The target was an integrase DNA-binding domain-containing protein from Paraburkholderia, possibly a single domain of it: MALTDVTIRNTKPGKKQQKLYNGGGLLLVTPTGSKRWIFKYRFAGKEKSLALGVYPDVPLADARKRRDDAREKLAAKH

The starting binder was an antibody Fv: VH: EVQLQESGPSLVKPSQTLSLTCSVTGVSIDTDDWNWIRKFPGNKFEYMGYIYLLGGAYYNPSLKSRISFTRDTSKNQFYLKLNSVTTEDTATYYCAIHDIDIWGAGTTVTVSS VL: DVVMTQSPVSLPVSLGDQASISCRSSQSLVDYDDDSLLHWFLQKPGQSPKLLIYKASNRQSGVPDRFSGSGSGTDFTFKISRVEAEDLGVYFCFQDLDEPFTFGGGTKLEIK

The predicted pose of the binder on its target:
């Protein structure tokens, strides 16, 4: 199921870090309630986790564009 | 091997803008996230923020009104600007790669009249 | 901010002694994969910080096995089984689970 802005706004912080799937990217919800966009990719057998911005300063539509741009840039470099 | 080196003034007057450069070799800066961290006298570290792979930044809220990060991928450098400094900004400033496992050597900045 | 409380502030030792340093966080440092995002650094005089232990208990490549870390969640311990002269300096815990990322206040390991 595709992530929606309503789901993001309604996700409350918990005791540990949570993840919401965003179609090849992730939104992490920290215990203090920070909501961070990350991009995971594999390089040389290792998984890396790179930052794309913070919700709501970076809203869902922009996060999707950033995810796609990061994927393209890293594919061209690696 | 990845190496980082900070550069900039060692003395800045109150109310001025502090500008620092981190020069990176061994990896392209547009393939990772990059950190600024400072250490005050008395062994107290403060995490200042990081530059995203795509060029945006996260700033520590304690500094958000005064701080900005930029980069120049053609020079493989990224930069710190801290406006309106006071003596409380006297510290050793470090840059570091994403996982904070490789740091620059640090540059000591004194804010004094 | 996540407060990292480190003790002791100063730890005088004789060479060959065991050293033990405590770090406590004001919040759980457990990530979505159940790792604790707590790391230990050493800063020797005149040098930049060096990562020793990551994710509470994993030794960084090249770090001697006399260094170890344990704990999870909010309470963490760093140990040196037999202190050597090269181990002197200030040890810091650091968390990168929740922004802004924060350091402990440091523990100075010094010779009696």
């Amino acid at each position: 199921m595709a992530l929606t802005d309503v789901t993001i706004r309604n996700t409350k912080p918990g005791k540990k870090q949570q993840k919401l799937y965003n179609g090849g990217g992730l939104l992490l919800v920290t215990p203090t309630g920070s909501k961070r966009w990350i991009f995971k990719y594999r390089f040389a057998g290792k998984e890396k986790s790179l930052a794309l911005g913070v919700y709501p300063d970076v809203p869902l539509a922009d996060a999707r564009k950033r995810r796609d741009d990061a994927r393209e840039k890293l594919a061209a470099k690696h | 091997e990845v190496q980082l080196q900070e550069s900039g003034p060692s003395l800045v007057k109150p109310s001025q803008t502090l500008s620092l450069t981190c020069s990176v070799t061994g990896v392209s800066i547009d393939t990772d996230d990059w950190n600024w961290i400072r250490k005050f006298p008395g062994n107290k570290f403060e995490y200042m923020g990081y530059i995203y792979l795509l060029g945006g930044a996260y700033y520590n809220p304690s500094l958000k009104s005064r701080i900005s990060f930029t980069r120049d991928t053609s020079k493989n450098q990224f930069y710190l600007k801290l406006n309106s400094v006071t003596t409380e900004d006297t510290a050793t400033y470090y840059c570091a790669i994403h996982d904070i496992d490789i740091w620059g050597a640090g540059t000591t900045v004194t804010v004094s009249s | 901010d996540v407060v990292m409380t480190q003790s002791p502030v100063s730890l005088p030792v004789s060479l060959g002694d065991q050293a033990s340093i405590s770090c406590r966080s004001s919040q759980s440092l457990v990530d979505y994969d159940d790792d604790s995002l707590l790391h230990w650094f050493l800063q020797k005089p005149g040098q930049s910080p060096k990562l020793l232990i990551y994710k509470a208990s994993n030794r960084q490549s090249g770090v001697p096995d006399r260094f170890s870390g344990s704990g999870s969640g909010t309470d963490f311990t760093f140990k040196i089984s037999r202190v050597e002269a090269e181990d002197l300096g200030v040890y810091f815990c650091f968390q990168d689970l929740d922004e802004p990322f924060t350091f402990g206040g440091g523990t100075k390991l010094e010779i009696k």

The heavy chain faced the target's Lys48–Gly53 strand and Arg66–Lys77 helix, while the light chain covered Lys15–Lys19, the Thr30–Thr32 turn, Arg36 and Lys40. Numbering runs sequentially along each chain rather than by an antibody scheme. Every structure and binding outcome here was computed, and none was measured.

## Heavy-chain D32N

Asp32, in CDR-H1, formed a salt bridge with the target's Lys48. With asparagine there, the model rated binding less likely than for the starting design, the initial running best. The mutant could not be placed reliably. Asparagine keeps aspartate's shape without its charge, so the charge probably mattered.

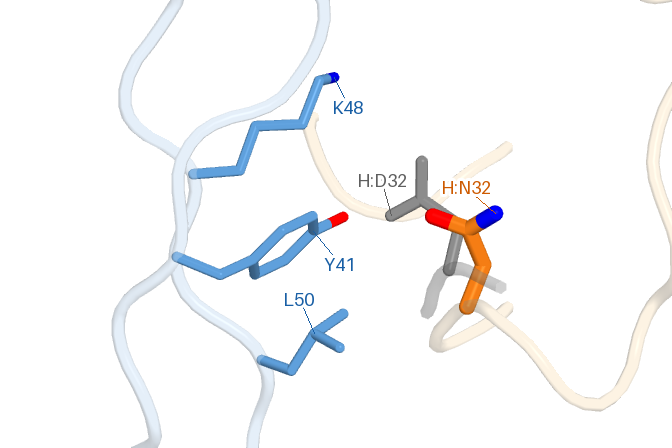
Heavy-chain D32N is shown near target Tyr41, Lys48 and Leu50, with the old side chain gray, the new one orange and target residues blue. Dashes in these pictures mark polar contacts in a single prediction; some don't hold up in repeat predictions, and the text doesn't count them.

## Heavy-chain S28F with light-chain D98F

Heavy-chain Ser28 only grazed the target's Lys77, while light-chain Asp98, in CDR-L3, hydrogen-bonded to Thr30 and Thr32. This mutant was far less likely to bind, by the model. Its position was uncertain. Phenylalanine cannot make Asp98's hydrogen bonds, a plausible cause, although neither replacement was tried alone.

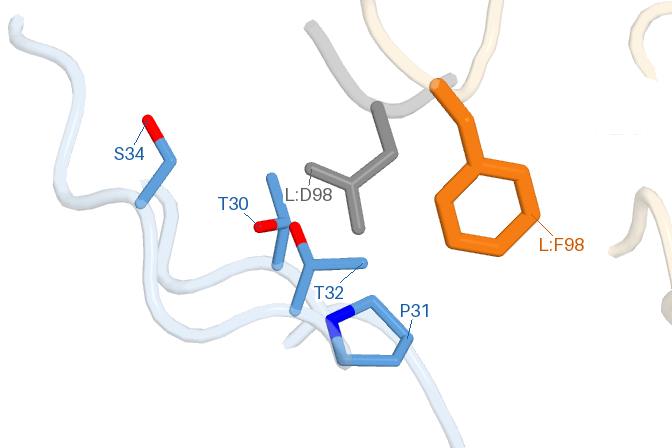
Light-chain D98F is shown with target Thr30, Pro31, Thr32 and Ser34.

## Heavy-chain D33S with light-chain F101I

Heavy-chain Asp33 lay against the target's Leu50 and hydrogen-bonded to the Ala51 backbone; light-chain Phe101 hardly reached Arg36. The predicted likelihood of binding fell sharply. No dependable complex emerged. Serine may have been too short to reach the strand, or losing Phe101 may have disturbed the Fv itself.

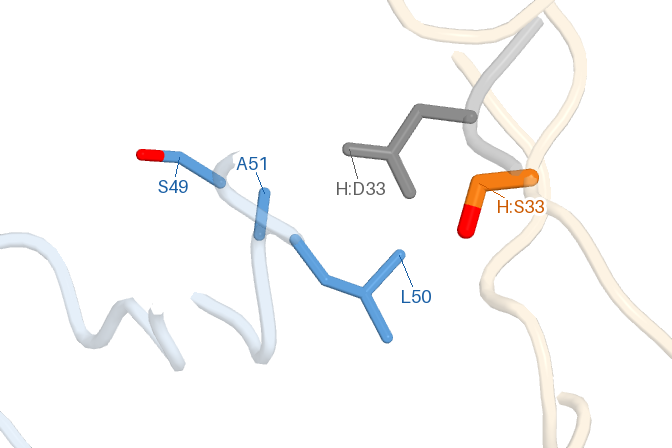
Heavy-chain D33S is shown with target Ser49, Leu50 and Ala51.

## Heavy-chain I100L with light-chain V30W

Heavy-chain Ile100 had no lasting target contact. Light-chain Val30, in CDR-L1, rested on the target's Lys16 and paired backbone to backbone with Gln17. The model judged this mutant more likely to bind, and it became the running best. Trp30 kept both interactions, and Leu100 stayed clear of the target. An indole may cover lysine's hydrocarbon stem better than valine does, but the two replacements were not separated.

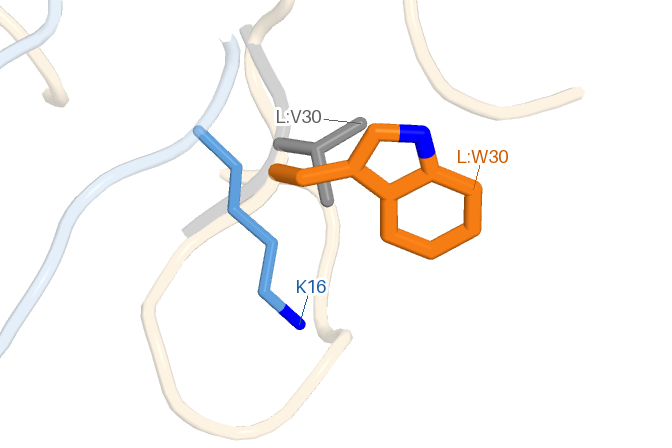
Light-chain V30W is shown with target Lys16.

## Light-chain D98E

Asp98 held the target's Thr30 and Thr32 through packing and hydrogen bonds, including one to the Thr32 backbone. Glutamate made predicted binding more likely and was carried forward. It kept the same contacts, while heavy-chain Thr31 now met Leu74 and light-chain Ser28 met Lys15. The extra methylene perhaps let the Fv settle more comfortably without giving up its hold on the threonines.

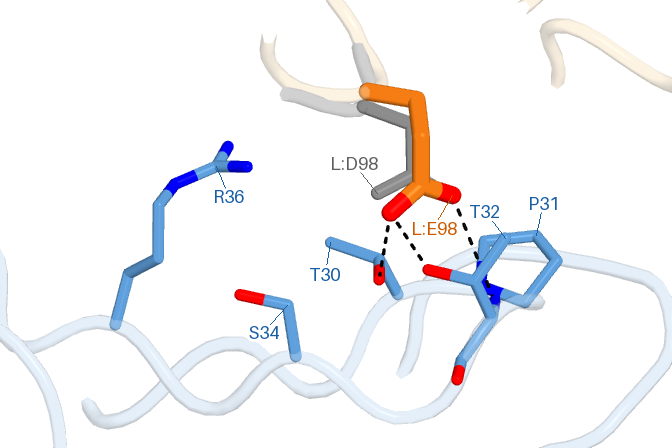
Light-chain D98E is shown with target Thr30, Pro31, Thr32, Ser34 and Arg36.

## Heavy-chain Y50T/Y52L

Both CDR-H2 tyrosines touched the target's Ala51, and Tyr52 extended over Leu52 and Gly53. By the model, the mutant was less likely to bind than the running best. Thr50 lost steady contact, Leu52 reached only Ala51, and heavy-chain Leu54 left Lys73. Removing both rings probably left too little surface against the strand.

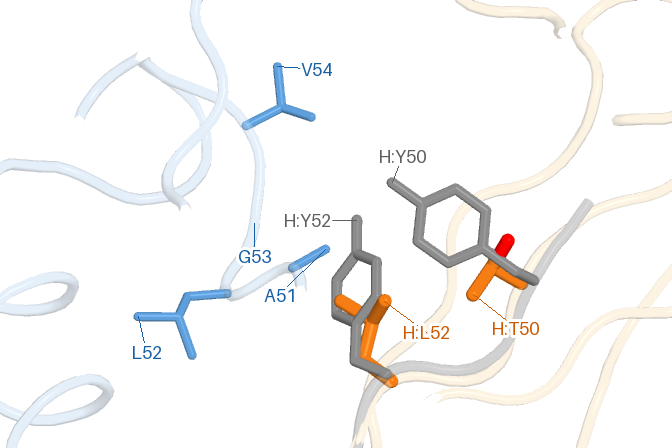
Heavy-chain Y50T/Y52L is shown with target Ala51, Leu52, Gly53 and Val54.

## Heavy-chain D33M with light-chain Q27W

Heavy-chain Asp33 contacted the target's Leu50 and bonded to the Ala51 backbone, while light-chain Gln27 brushed Pro31 and Thr32. Binding became far less likely in the model. Met33 lay against Leu50 and Ala51 without the hydrogen bond, and Trp27 leaned on Thr32. Added nonpolar contact apparently could not replace a partner for the strand's backbone, though the tryptophan may also have hurt.

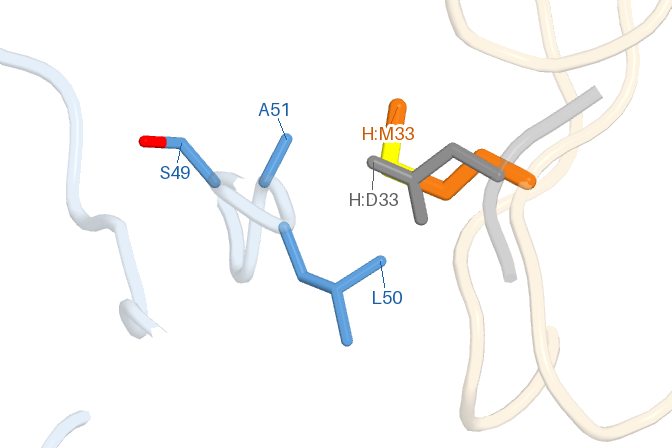
Heavy-chain D33M is shown with target Ser49, Leu50 and Ala51.

## Light-chain S28T/Y32I

In CDR-L1, Ser28 touched the target's Lys15. Tyr32 spread across Gln17, Gln18, Lys19, Leu26 and Leu28, hydrogen-bonding to Lys40 and, through its backbone, to Gln17. The model found the mutant much less likely to bind. It gave no trustworthy placement. A short, branched isoleucine probably could not fill the tyrosine's broad site, although Thr28 may have contributed.

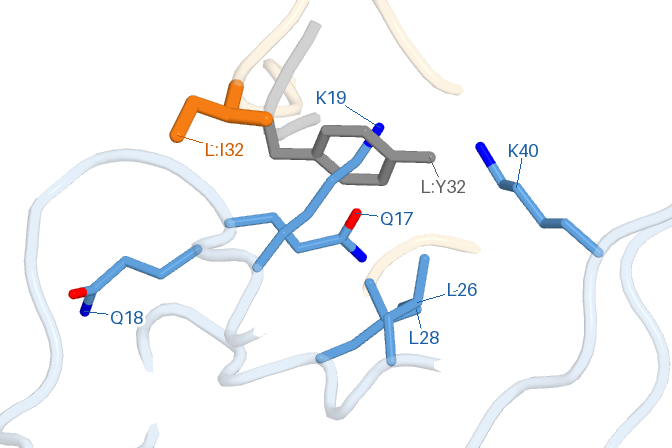
Light-chain Y32I is shown with target Gln17, Gln18, Lys19, Leu26, Leu28 and Lys40.

## Light-chain E98D/E99H

Glu98 hydrogen-bonded to the target's Thr30 and Thr32, and Glu99 formed a salt bridge with Arg36. A large drop in the modelled likelihood of binding followed. Asp98 retained the threonine contacts, whereas His99 touched Arg36 without the bridge. Losing that charge pair probably compounded the cost of undoing D98E.

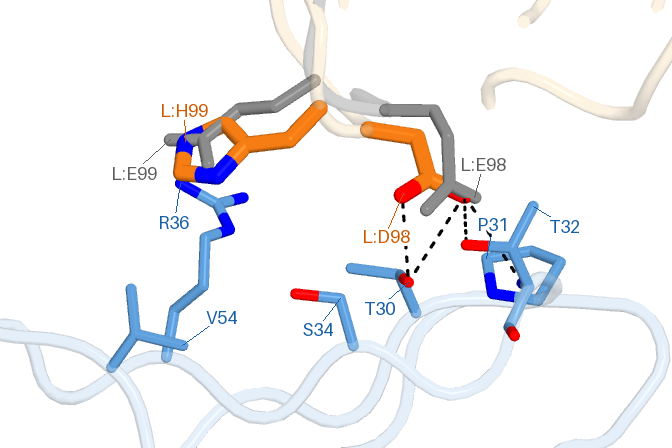
Light-chain E98D/E99H is shown with target Thr30, Pro31, Thr32, Ser34, Arg36 and Val54.

## Heavy-chain D30T with light-chain Y32F

Heavy-chain Asp30 made salt bridges with Lys73 and Lys77 on the target's helix, and light-chain Tyr32 hydrogen-bonded to Lys40 from its broad packing site. Relative to the running best, predicted binding was far less likely. The complex could not be modelled with confidence. Threonine removed a charge and phenylalanine a hydroxyl, and either loss could have been responsible.

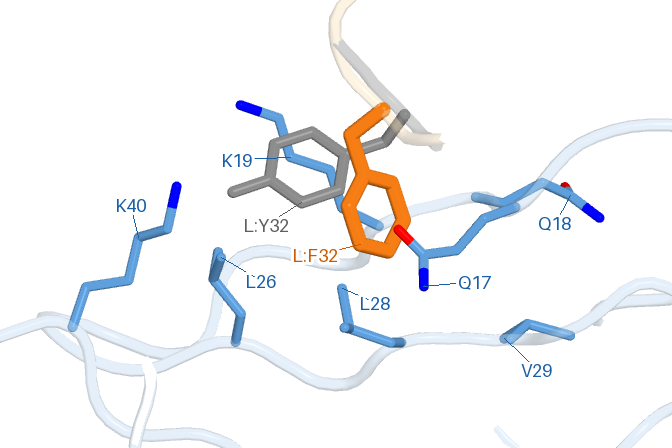
Light-chain Y32F, laid onto the earlier design's pose, is shown with target Gln17, Gln18, Lys19, Leu26, Leu28, Val29 and Lys40.

## Light-chain D31Q

Asp31, in CDR-L1, sat against the target's Gln17. The glutamine mutant was less likely to bind, according to the model. Gln31 only skimmed Lys16 and Gln17, while light-chain Ser28 lost Lys15 and Tyr32 lost Leu26. The shorter, charged aspartate may have helped seat the whole loop on this lysine-rich stretch.

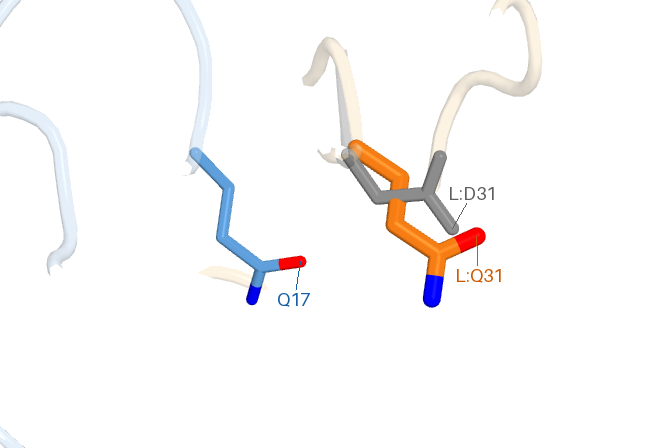
Light-chain D31Q is shown with target Gln17.

## Heavy-chain D33S/L54A

Asp33 engaged the target's Leu50 and Ala51, and Leu54, in CDR-H2, lay along the helix at Arg66, Asp69, Ala70 and Lys73. Together the replacements lowered the predicted likelihood of binding. Ser33 lost the backbone bond and Ala54 retained only Arg66. Heavy-chain Asp30 lost both salt bridges, although Asp32 gained one with Lys77. The smaller side chains seemingly loosened the hold on strand and helix alike.

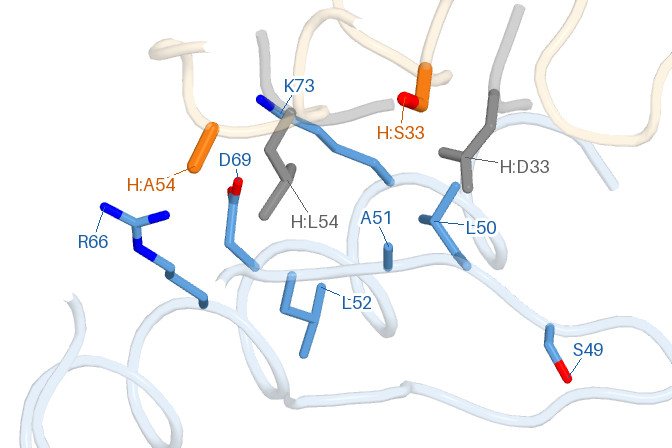
Heavy-chain D33S/L54A is shown with target Ser49, Leu50, Ala51, Leu52, Arg66, Asp69 and Lys73.

## Heavy-chain Y52E/H98E

Tyr52 covered the target's Ala51, Leu52 and Gly53, and His98, in CDR-H3, lay against Lys48 and Leu50. The model made this mutant more likely to bind, and it became the running best. Glu98 formed a salt bridge with Lys48 and a hydrogen bond to the Ser49 backbone, while Glu52 still touched Ala51 and Leu52. Some helix contacts lapsed, including the bridge from heavy-chain Asp30 to Lys77. Added negative charge plausibly suited this basic surface, but neither replacement could be credited alone.

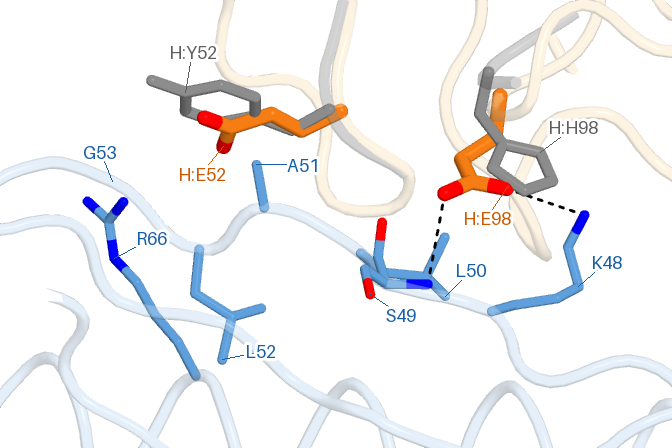
Heavy-chain Y52E/H98E is shown with target Lys48, Ser49, Leu50, Ala51, Leu52, Gly53 and Arg66.

## Heavy-chain I97P with light-chain L97M

Heavy-chain Ile97 scarcely met the target's Lys48; light-chain Leu97 touched Pro31 and hydrogen-bonded to Arg36 through its backbone. The mutant was about as likely to bind, by the model, and was not kept. Pro97 made no steady contact, and Met97 reached Gln17 and Pro31 without the Arg36 bond. Heavy-chain Glu98 lost its salt bridge as CDR-H1 gained packing, so gains and losses may have cancelled.

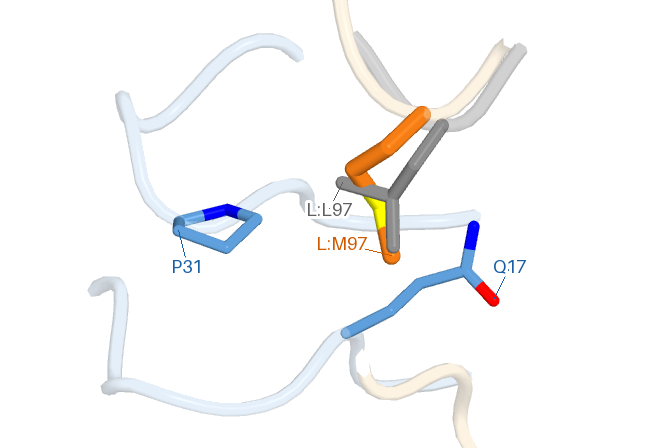
Light-chain L97M is shown with target Gln17 and Pro31.

## Heavy-chain T31W

Thr31, in CDR-H1, rested against the target's Lys77. Tryptophan left the Fv less likely to bind in the model. Trp31 kept that contact and added a hydrogen bond from its backbone to Tyr41, but heavy-chain Arg71 came close to the target's Lys73. The bulky ring may have shifted the heavy chain enough to bring these positive charges together.

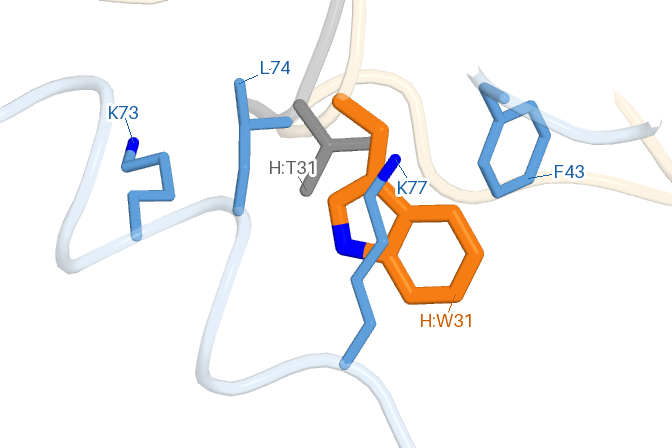
Heavy-chain T31W is shown with target Phe43, Lys73, Leu74 and Lys77.

## The resulting design

The best design overall carried heavy-chain Y52E/H98E/I100L and light-chain V30W/D98E: VH: EVQLQESGPSLVKPSQTLSLTCSVTGVSIDTDDWNWIRKFPGNKFEYMGYIELLGGAYYNPSLKSRISFTRDTSKNQFYLKLNSVTTEDTATYYCAIEDLDIWGAGTTVTVSS VL: DVVMTQSPVSLPVSLGDQASISCRSSQSLWDYDDDSLLHWFLQKPGQSPKLLIYKASNRQSGVPDRFSGSGSGTDFTFKISRVEAEDLGVYFCFQDLEEPFTFGGGTKLEIK

By the model, it was far more likely to bind than the starting Fv, and its interface was predicted with confidence. That interface also included salt bridges from heavy-chain Asp99 and Asp101 to the target's Lys46, and from light-chain Lys55 to Glu47, none of them probed by replacement.

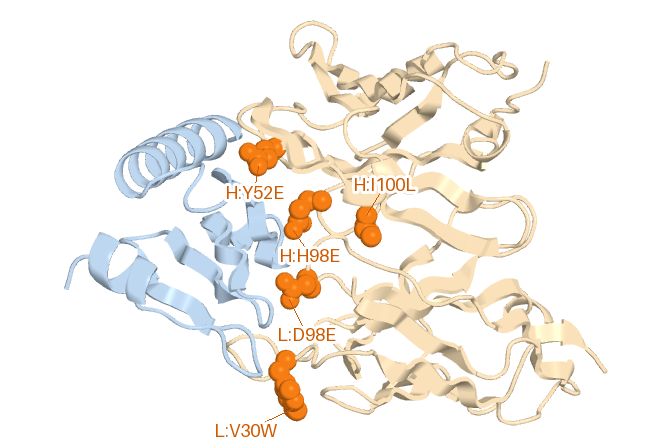
The whole final complex is shown with the target pale blue, the binder pale orange and the side chains that differ from the start as orange spheres.

The predictions favored acidic side chains facing the target's basic residues: heavy-chain Asp32 and Glu98 at Lys48, heavy-chain Asp30 at Lys73, and light-chain Glu99 at Arg36. They also favored carboxylates placed to accept hydrogen bonds, namely heavy-chain Asp33 at the Ala51 backbone and light-chain Glu98, in preference to aspartate, at Thr30 and Thr32. Packing was carried by light-chain Trp30 on Lys16, light-chain Tyr32 across Gln17–Lys19, Leu26 and Leu28, and heavy-chain Tyr50, Leu53 and Leu54 on the strand and helix.

The changes to avoid, on these predictions, were neutralizing interface acids, including light-chain Asp31, shrinking the main packing residues without compensation, and adding bulk at heavy-chain position 31. Single replacements supported the preferences at heavy-chain positions 31 and 32 and light-chain positions 31 and 98; the rest were inferred from paired replacements or contacts alone.